# Shaping a minibinder against ribosomal protein bL9

The starting design was a 63-residue minibinder, two helices joined by a long acidic loop, set against large ribosomal subunit protein bL9 from Candidatus Hakubella thermalkaliphila. No experimental measurements entered this work: all structures and binding effects are computational predictions.

Target sequence: MKVILKEDVESLGMMGDVLEVKDGYALNFLIPKKLALSATRGNLKQAEVLKRIRLKGEAKRREDALEQARAVADLVLEMEARAGEEGKLFGSITAKDIAEEIARKVNIMVDKKHIRLESPIKQTGEHDVEINFYANVSATVKVRVRGEEAKKEKAEEKKEQ

Starting binder: SQYNIDWNEIYKKMWDIAEAMRRAAGGEEDEDDEDDEDDEGDDFDEEELERRFDELVEEYERR

Structure prediction before any mutation:
């Protein structure tokens, strides 16, 4: 008998496939376990509608994520923070700070939990920060942290000299 | 973000939703195709299904 798979079934097929299987296999296993439905005309129409909705939604979500990833892929965030000796920051730069700077620069709202930052940035210099937008869609943003004390020292030196 | 979305789980839930909507509309599908009249006027409420799909995806995005 023909059945429509309601989910991926290993060694048999993918969700949405219409397959011919032994009657006993369908009636005693696939259908009672809600792994498949009989391929009636109404069920076939339902499968087609849901497949269309799924594919459209997946493609839209992925394309939106790719666009966001492209928008930040070449982005360099220039951030200033107070720093002491050897470029150590008095505070830190967090994922929240990075998310806010991205929103300001390119008007993209990035959730801080999707910024791959194992610990807050506590050093001046250039840092690569990965942002995940979708499954297998990510981009790396460069964060350049400039020390405010180093900047202040330079300004004072220029003034006095 | 939409990463790590389990599309198979969403699709399974959509099957249940679509079936519930068909039963709530009082349309008993004829499992026997012997009275094979074309079901051209049987439009699924695709807009509602698409809305429910977006709701499910947004739920996964909040994780």
């Amino acid at each position: 008998m023909k059945v429509i798979l309601k989910e991926d079934v290993e060694s048999l097929g993918m969700m949405g496939d219409v397959l011919e299987v032994k009657d006993g296999y369908a009636l005693n296993f696939l259908i009672p376990k809600k792994l498949a439905l009989s391929a009636t005309r109404g069920n076939l129409k339902q499968a087609e509608v849901l497949k269309r909705i799924r594919l459209k939604g997946e493609a839209k979500r992925r394309e939106d994520a790719l666009e966001q990833a492209r928008a930040v892929a070449d982005l360099v965030l220039e951030m200033e923070a107070r720093a002491g000796e050897e470029g150590k920051l008095f505070g830190s730069i967090t994922a929240k700070d990075i998310a806010e700077e991205i929103a300001r620069k390119v008007n993209i709202m990035v959730d801080k939990k999707h910024i791959r930052l194992e610990s807050p940035i506590k050093q001046t210099g250039e840092h690569d920060v990965e942002i995940n937008f979708y499954a297998n869609v990510s981009a790396t943003v460069k964060v350049r942290v400039r020390g405010e004390e180093a900047k202040k020292e330079k300004a004072e030196e220029k003034k006095e000299q | 973000s939409q990463y790590n979305i389990d599309w198979n789980e969403i699709y399974k839930k959509m099957w249940d939703i679509a079936e519930a909507m068909r039963r709530a509309a009082g349309g008993e599908e004829d499992e026997d195709d012997e009275d094979d009249e074309d079901d051209e006027g049987d439009d699924f409420d695709e807009e509602e299904l698409e809305r429910r799909f977006d709701e499910l995806v947004e739920e996964y995005e909040r994780r």

On binder helix 1, Trp15 rested among target Ile4, Lys6, Leu37, Gln46, Ala47 and Leu50, while Asn8 and Lys12 met an acidic target loop at Glu7 and Asp8. Binder helix 2 followed a long target helix, forming salt bridges with its Arg52, Lys56 and Arg61. Each step mutated the incumbent, the best design up to that point, and was compared with it.

## The binder's N-terminus and helix 1

Step 1 combined Y3R with L49D and ranked far lower than the starting design. Binder Tyr3 had lain against target His114, Asn132 and Tyr134, and binder Leu49 had grazed target Val49 and Ile53. The variant could not be placed reliably, so its contacts are unknown. Putting a carboxylate beside hydrophobic side chains may have been costly, as may losing the ring.

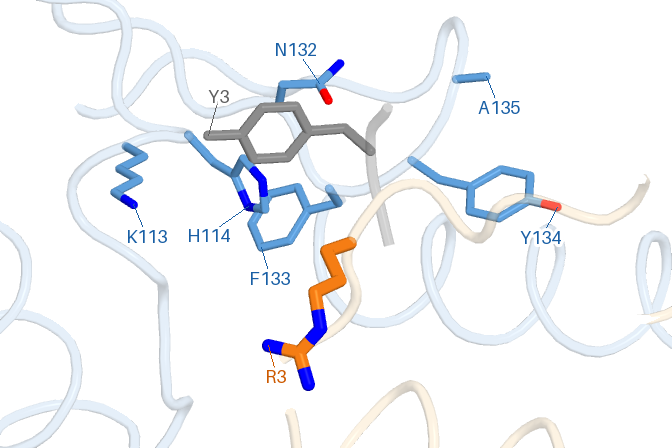
Y3R near target His114, Asn132 and Tyr134, with the old side chain gray, the new one orange and target residues blue. In every panel, a dashed line is a polar contact in that particular model; a bond that most other predictions lack is treated as absent in the text.

In step 2, W7Y and K12R were predicted to stabilize the complex greatly, and both were carried forward. Binder Trp7 had leaned on target Glu58, whereas Tyr7 only brushed target Arg61. Arg12 preserved the salt bridge to target Glu7, and binder Asn8 gained a hydrogen bond to the same glutamate. Binder Trp15 also bonded to the backbone of target Lys6. Arginine's broad guanidinium group may have organized this polar patch, although neither mutation was tested alone.

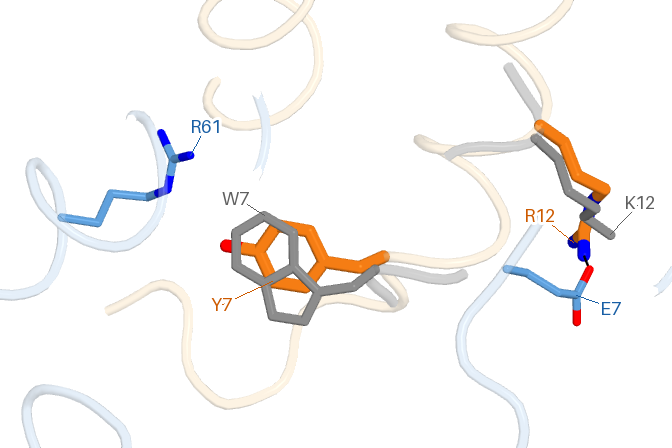
W7Y and K12R with target Glu7 and Arg61.

Step 3, R12K with E31M, was computed to be strongly unfavorable. Lys12 still paired with target Glu7, but binder Asn8 lost its hydrogen bonds to target Glu7 and Asp8. Binder Glu31 had hardly reached target Asn43, and Met31 found no lasting partner. With so little changing there, the lysine seemed the likelier cause, suggesting that positive charge alone was insufficient.

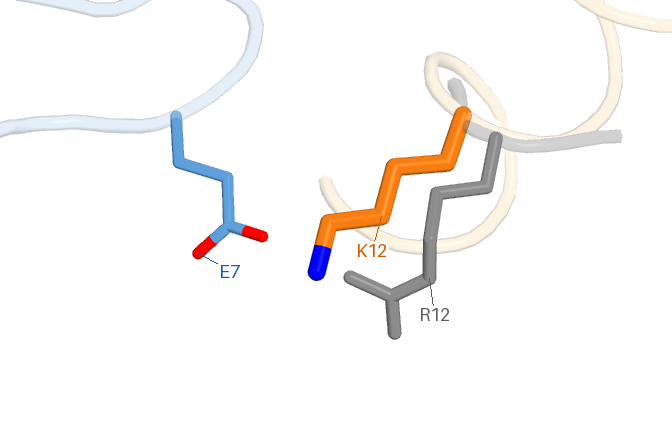
R12K beside target Glu7.

## The central contacts and the binder's acidic loop

R22Y and L49Y, in step 4, were predicted to destabilize the complex severely. Binder Arg22 had hydrogen-bonded to target Asn43, Gln46 and the Gly42 backbone; Tyr22 merely skimmed Gln46. Binder Tyr49 extended leucine's contact with target Ile53 to Val49 and Leu50, but the binder moved. The extra packing apparently could not repay the lost polar network, or the larger ring itself displaced the binder.

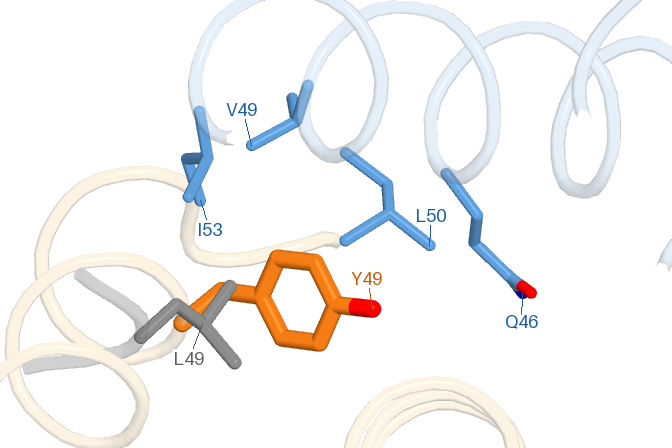
L49Y among target Gln46, Val49, Leu50 and Ile53.

Step 5 introduced E37R and E46M, together predicted to be neutral, so the incumbent stayed. Binder Met46 gave up glutamate's salt bridge to target Arg52 but lay along that residue, Val49 and Ile53. Nonpolar contact may have offset the lost charge pair. In the binder loop, Arg37 lost only a faint contact with target Arg41.

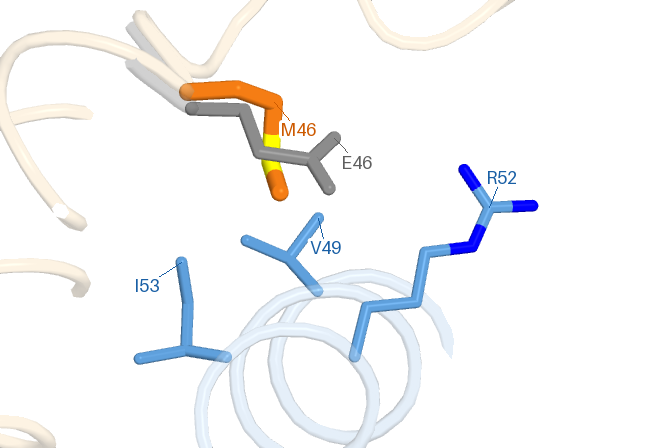
E46M alongside target Val49, Arg52 and Ile53.

Pairing R12K with G41D in step 6 gave a design that ranked far lower. Binder Gly41 had just reached target Lys45, and Asp41 held no persistent contact. Lys12 again kept the salt bridge to target Glu7 while binder Asn8 lost its hydrogen bonds, this time with the binder displaced. The repetition strengthened the case for arginine.

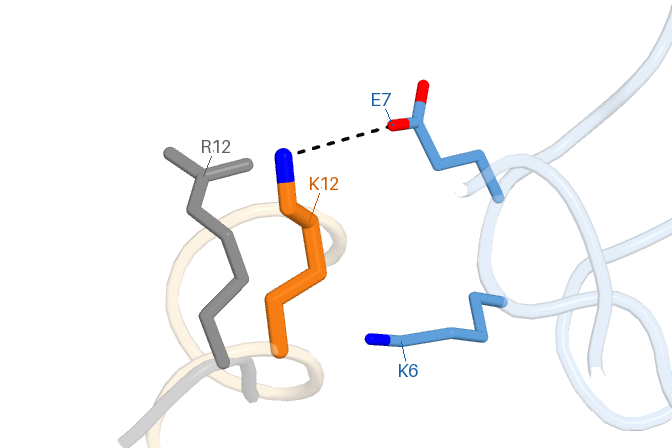
R12K near target Lys6 and Glu7.

For step 7, L49V and F53K were predicted to be highly deleterious. Both binder positions still touched target Ile53, yet the binder settled differently and its Asn8 lost the hydrogen bonds to the acidic target loop. A shorter valine and a charged lysine probably covered isoleucine less well than leucine and phenylalanine, particularly on a helix already rich in positive charge.

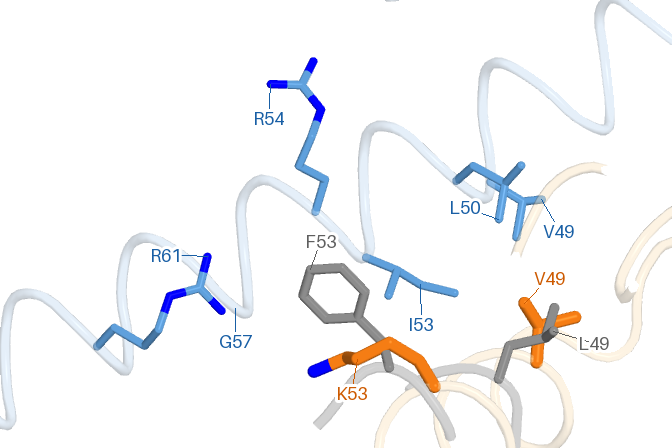
F53K and L49V facing target Val49, Leu50, Ile53 and Arg54.

Q2Y and D36K left the ranking essentially unchanged in step 8 and were not kept. Binder Tyr2 reached target Tyr134, where glutamine had made no regular contact. Binder Lys36 formed a backbone-mediated hydrogen bond with target Arg41, which aspartate had only grazed. New contacts at these probably flexible edges seemed to count for little.

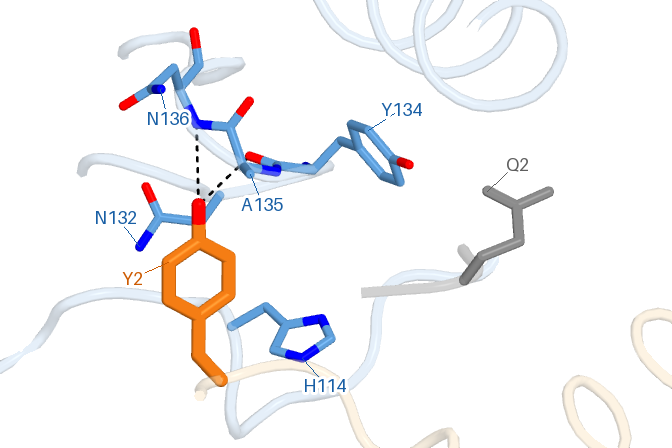
Q2Y near target His114, Asn132 and Tyr134.

Step 9, E31N with E61R, was also predicted to be neutral, and the incumbent remained. The binder's glutamates had made glancing contacts with target Asn43 and Arg61, respectively, and neither replacement engaged the target. Binder Asp39 gained a salt bridge to target Lys45, while some central contacts faded. This tolerance at position 31 pointed further toward R12K as the problem in step 3.

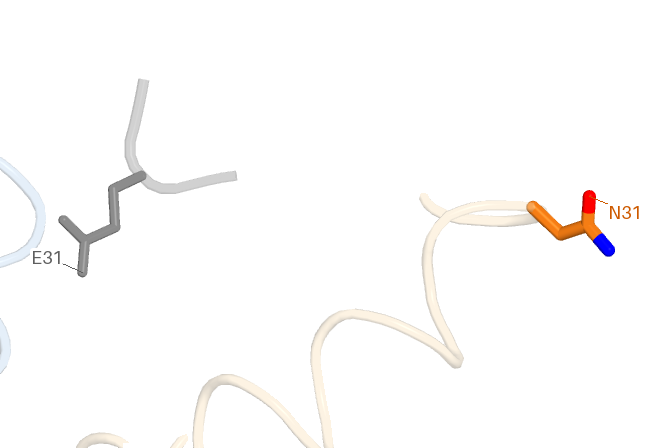
E31N, with no target residue close enough to be drawn.

In step 10, A18K and E40M were computed to be very unfavorable. Binder Ala18 had fitted against target Gln46 and Leu50; Lys18 retained only Gln46. The binder moved, and its Trp15 lost the hydrogen bond to the target Lys6 backbone. Since binder Met40 forfeited only a slight contact with target Lys45, a long, charged side chain crowding the alanine site was the more plausible explanation.

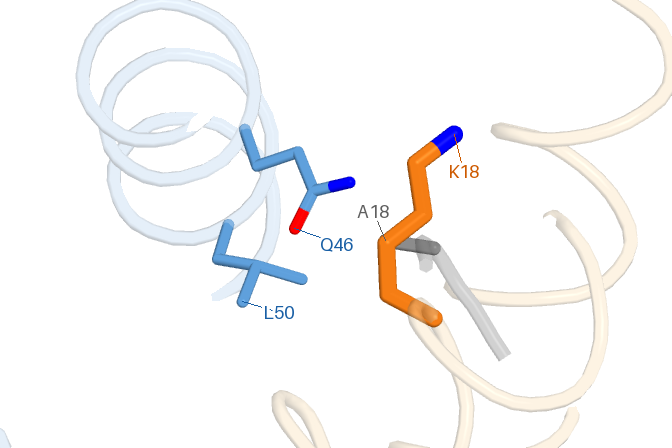
A18K next to target Gln46 and Leu50.

## Helix 1 and the acidic target loop

Y11R and E50I ranked lower in step 11. Binder Arg11 kept tyrosine's contacts with target Met15 and Arg54 and added salt bridges to target Asp8 and Glu58, but brought its charge close to that of Arg54. Binder Ile50 exchanged a salt bridge with target Lys56 for contact with Ile53, and binder Asn8 lost its hydrogen bonds. Repulsion and lost bonds may have outweighed the new ion pairs.

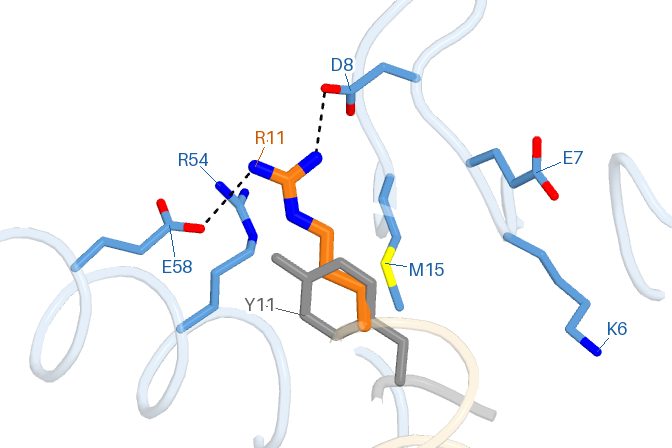
Y11R among target Asp8, Met15, Arg54 and Glu58.

Step 12 joined Y7F to R12K and was predicted to destabilize the complex. Binder Phe7 lay against target Glu58 instead of approaching Arg61, and binder Lys12 left target Glu7 for Met15. In the altered orientation, binder Asn8 bonded to target Arg54 rather than the acidic loop. This again suggested a preference for Arg12, leaving the value of tyrosine's hydroxyl unresolved.

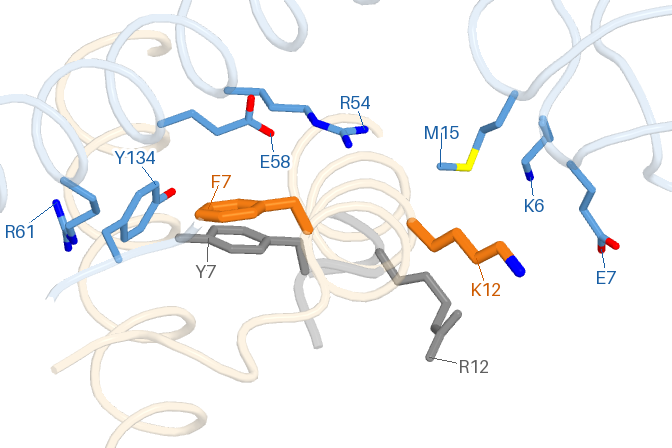
R12K and Y7F with target Glu7, Met15, Glu58 and Arg61.

The mutations of step 13, Y7H and N8Y, were predicted to be severely deleterious. No trustworthy binding arrangement emerged. Binder Tyr7 had contributed little direct contact, whereas Asn8 had hydrogen-bonded to target Glu7 and the Asp8 backbone. A bulky ring probably could not reproduce the fit of that small amide.

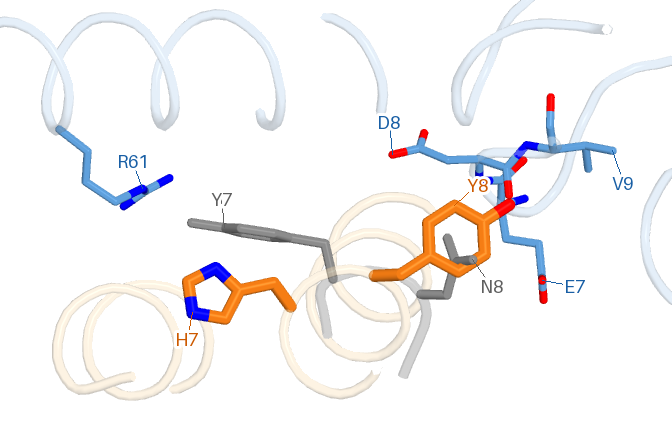
N8Y and Y7H near target Glu7, Asp8 and Arg61.

With Q2N and N8P, step 14 ranked far lower. Binder Asn2 only skirted target Ala135 and Asn136. Binder Pro8 touched target Met15 in place of the acidic loop, and as the binder moved, its Trp15 lost the bond to the target Lys6 backbone. Proline cannot donate hydrogen bonds and tends to distort helices, and either property could have contributed.

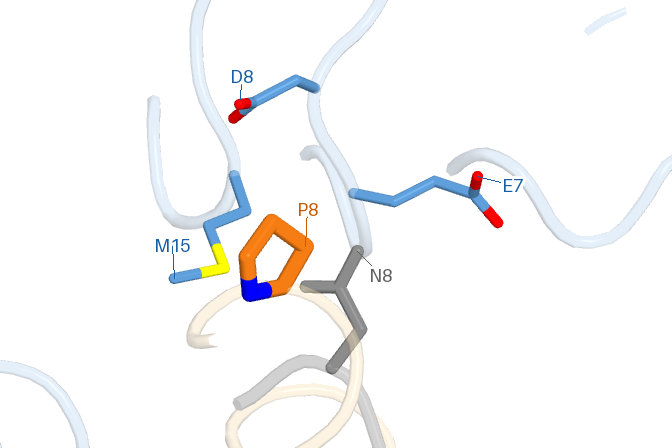
N8P beside target Glu7, Asp8 and Met15.

Step 15 brought in M14R and E37Y, computed to be strongly unfavorable. The variant's position on the target was too uncertain to interpret. Binder Met14 had covered target Leu50, while the marginal Glu37 had tolerated replacement in step 5. A charge forced against the hydrophobic leucine was therefore the main suspect.

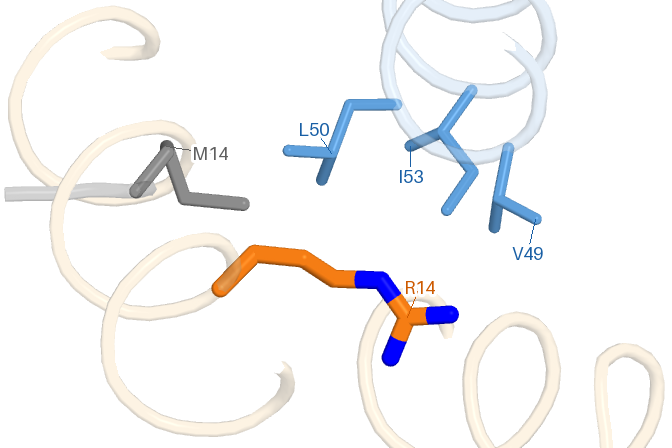
M14R near target Val49, Leu50 and Ile53.

## Along the long target helix

In step 16, E19S and D54F were predicted to be beneficial, and the variant became the incumbent. Binder Ser19 hydrogen-bonded to target Gln46, which glutamate had scarcely reached. Binder Phe54 surrendered aspartate's salt bridges to target Lys60 and Arg61 and lay over Gly57 and Lys60. Glycine leaves room for a ring on a helix surface, so this packing may have been worth more than exposed charge pairs. Binder Tyr3 also gained contacts with target Met109, Asp111 and His114. The two mutations' contributions were not separated.

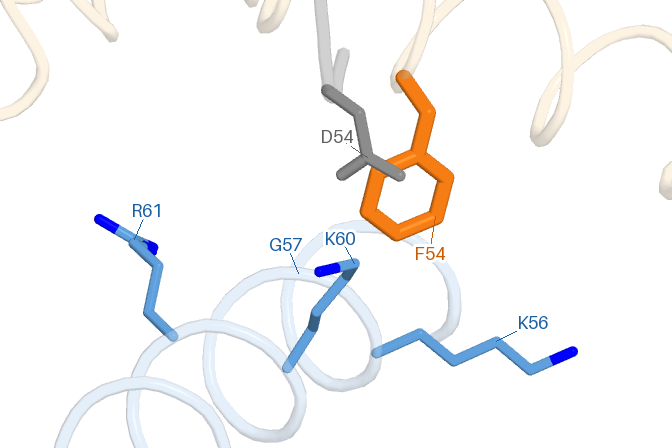
D54F against target Lys56, Gly57, Lys60 and Arg61.

Step 17, D30Q with F54Y, ranked lower. Binder position 30 had no sustained target contact with either residue. Tyr54 met target Gly57 and Lys60 only loosely, and binder Asn8 lost its hold on target Glu7. The added hydroxyl may have kept the ring from seating closely.

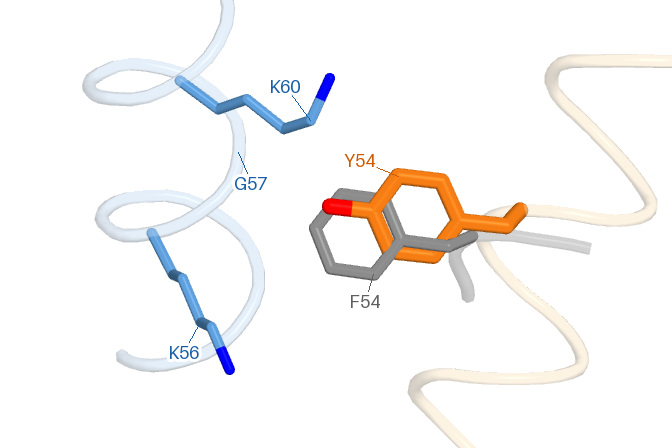
F54Y alongside target Lys56, Gly57 and Lys60.

## The complete interface

The best design came from step 16 and carried W7Y, K12R, E19S and D54F. It ranked far higher than the start, with a confidently predicted interface.

Final binder: SQYNIDYNEIYRKMWDIASAMRRAAGGEEDEDDEDDEDDEGDDFDEEELERRFFELVEEYERR

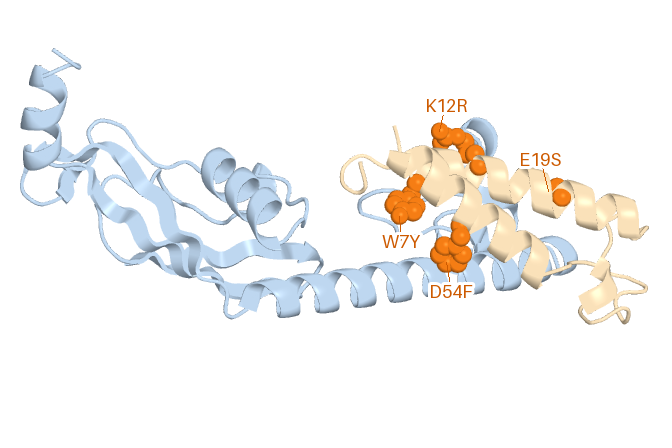
The final complex, with the target pale blue, the binder pale orange and side chains that differ from the start as orange spheres.

The predictions favored a hydrophobic center ringed by precise polar contacts, with the caveat that mutations always came in pairs. Binder Trp15, never varied, sat in that center, with nonpolar Met14 and small Ala18 beside it on target Leu50. The acidic target loop appeared to want Asn8 and Arg12, and many lower-ranked designs lost the hydrogen bond from Asn8 to target Glu7. Nearby, the best design had tyrosines at binder positions 7 and 11.

Along the long target helix, the predictions favored hydrogen-bonding Ser19 and Arg22 near target Gln46, Leu49 and Phe53 by target Ile53, Glu50 opposite target Lys56, and Phe54 over target Gly57. They argued against charges on the hydrophobic face, a ring or proline at binder position 8, lysine at 12 and tyrosine at 54. Remodeling the binder's acidic loop or adding contacts at its fringes offered no evident predicted gain.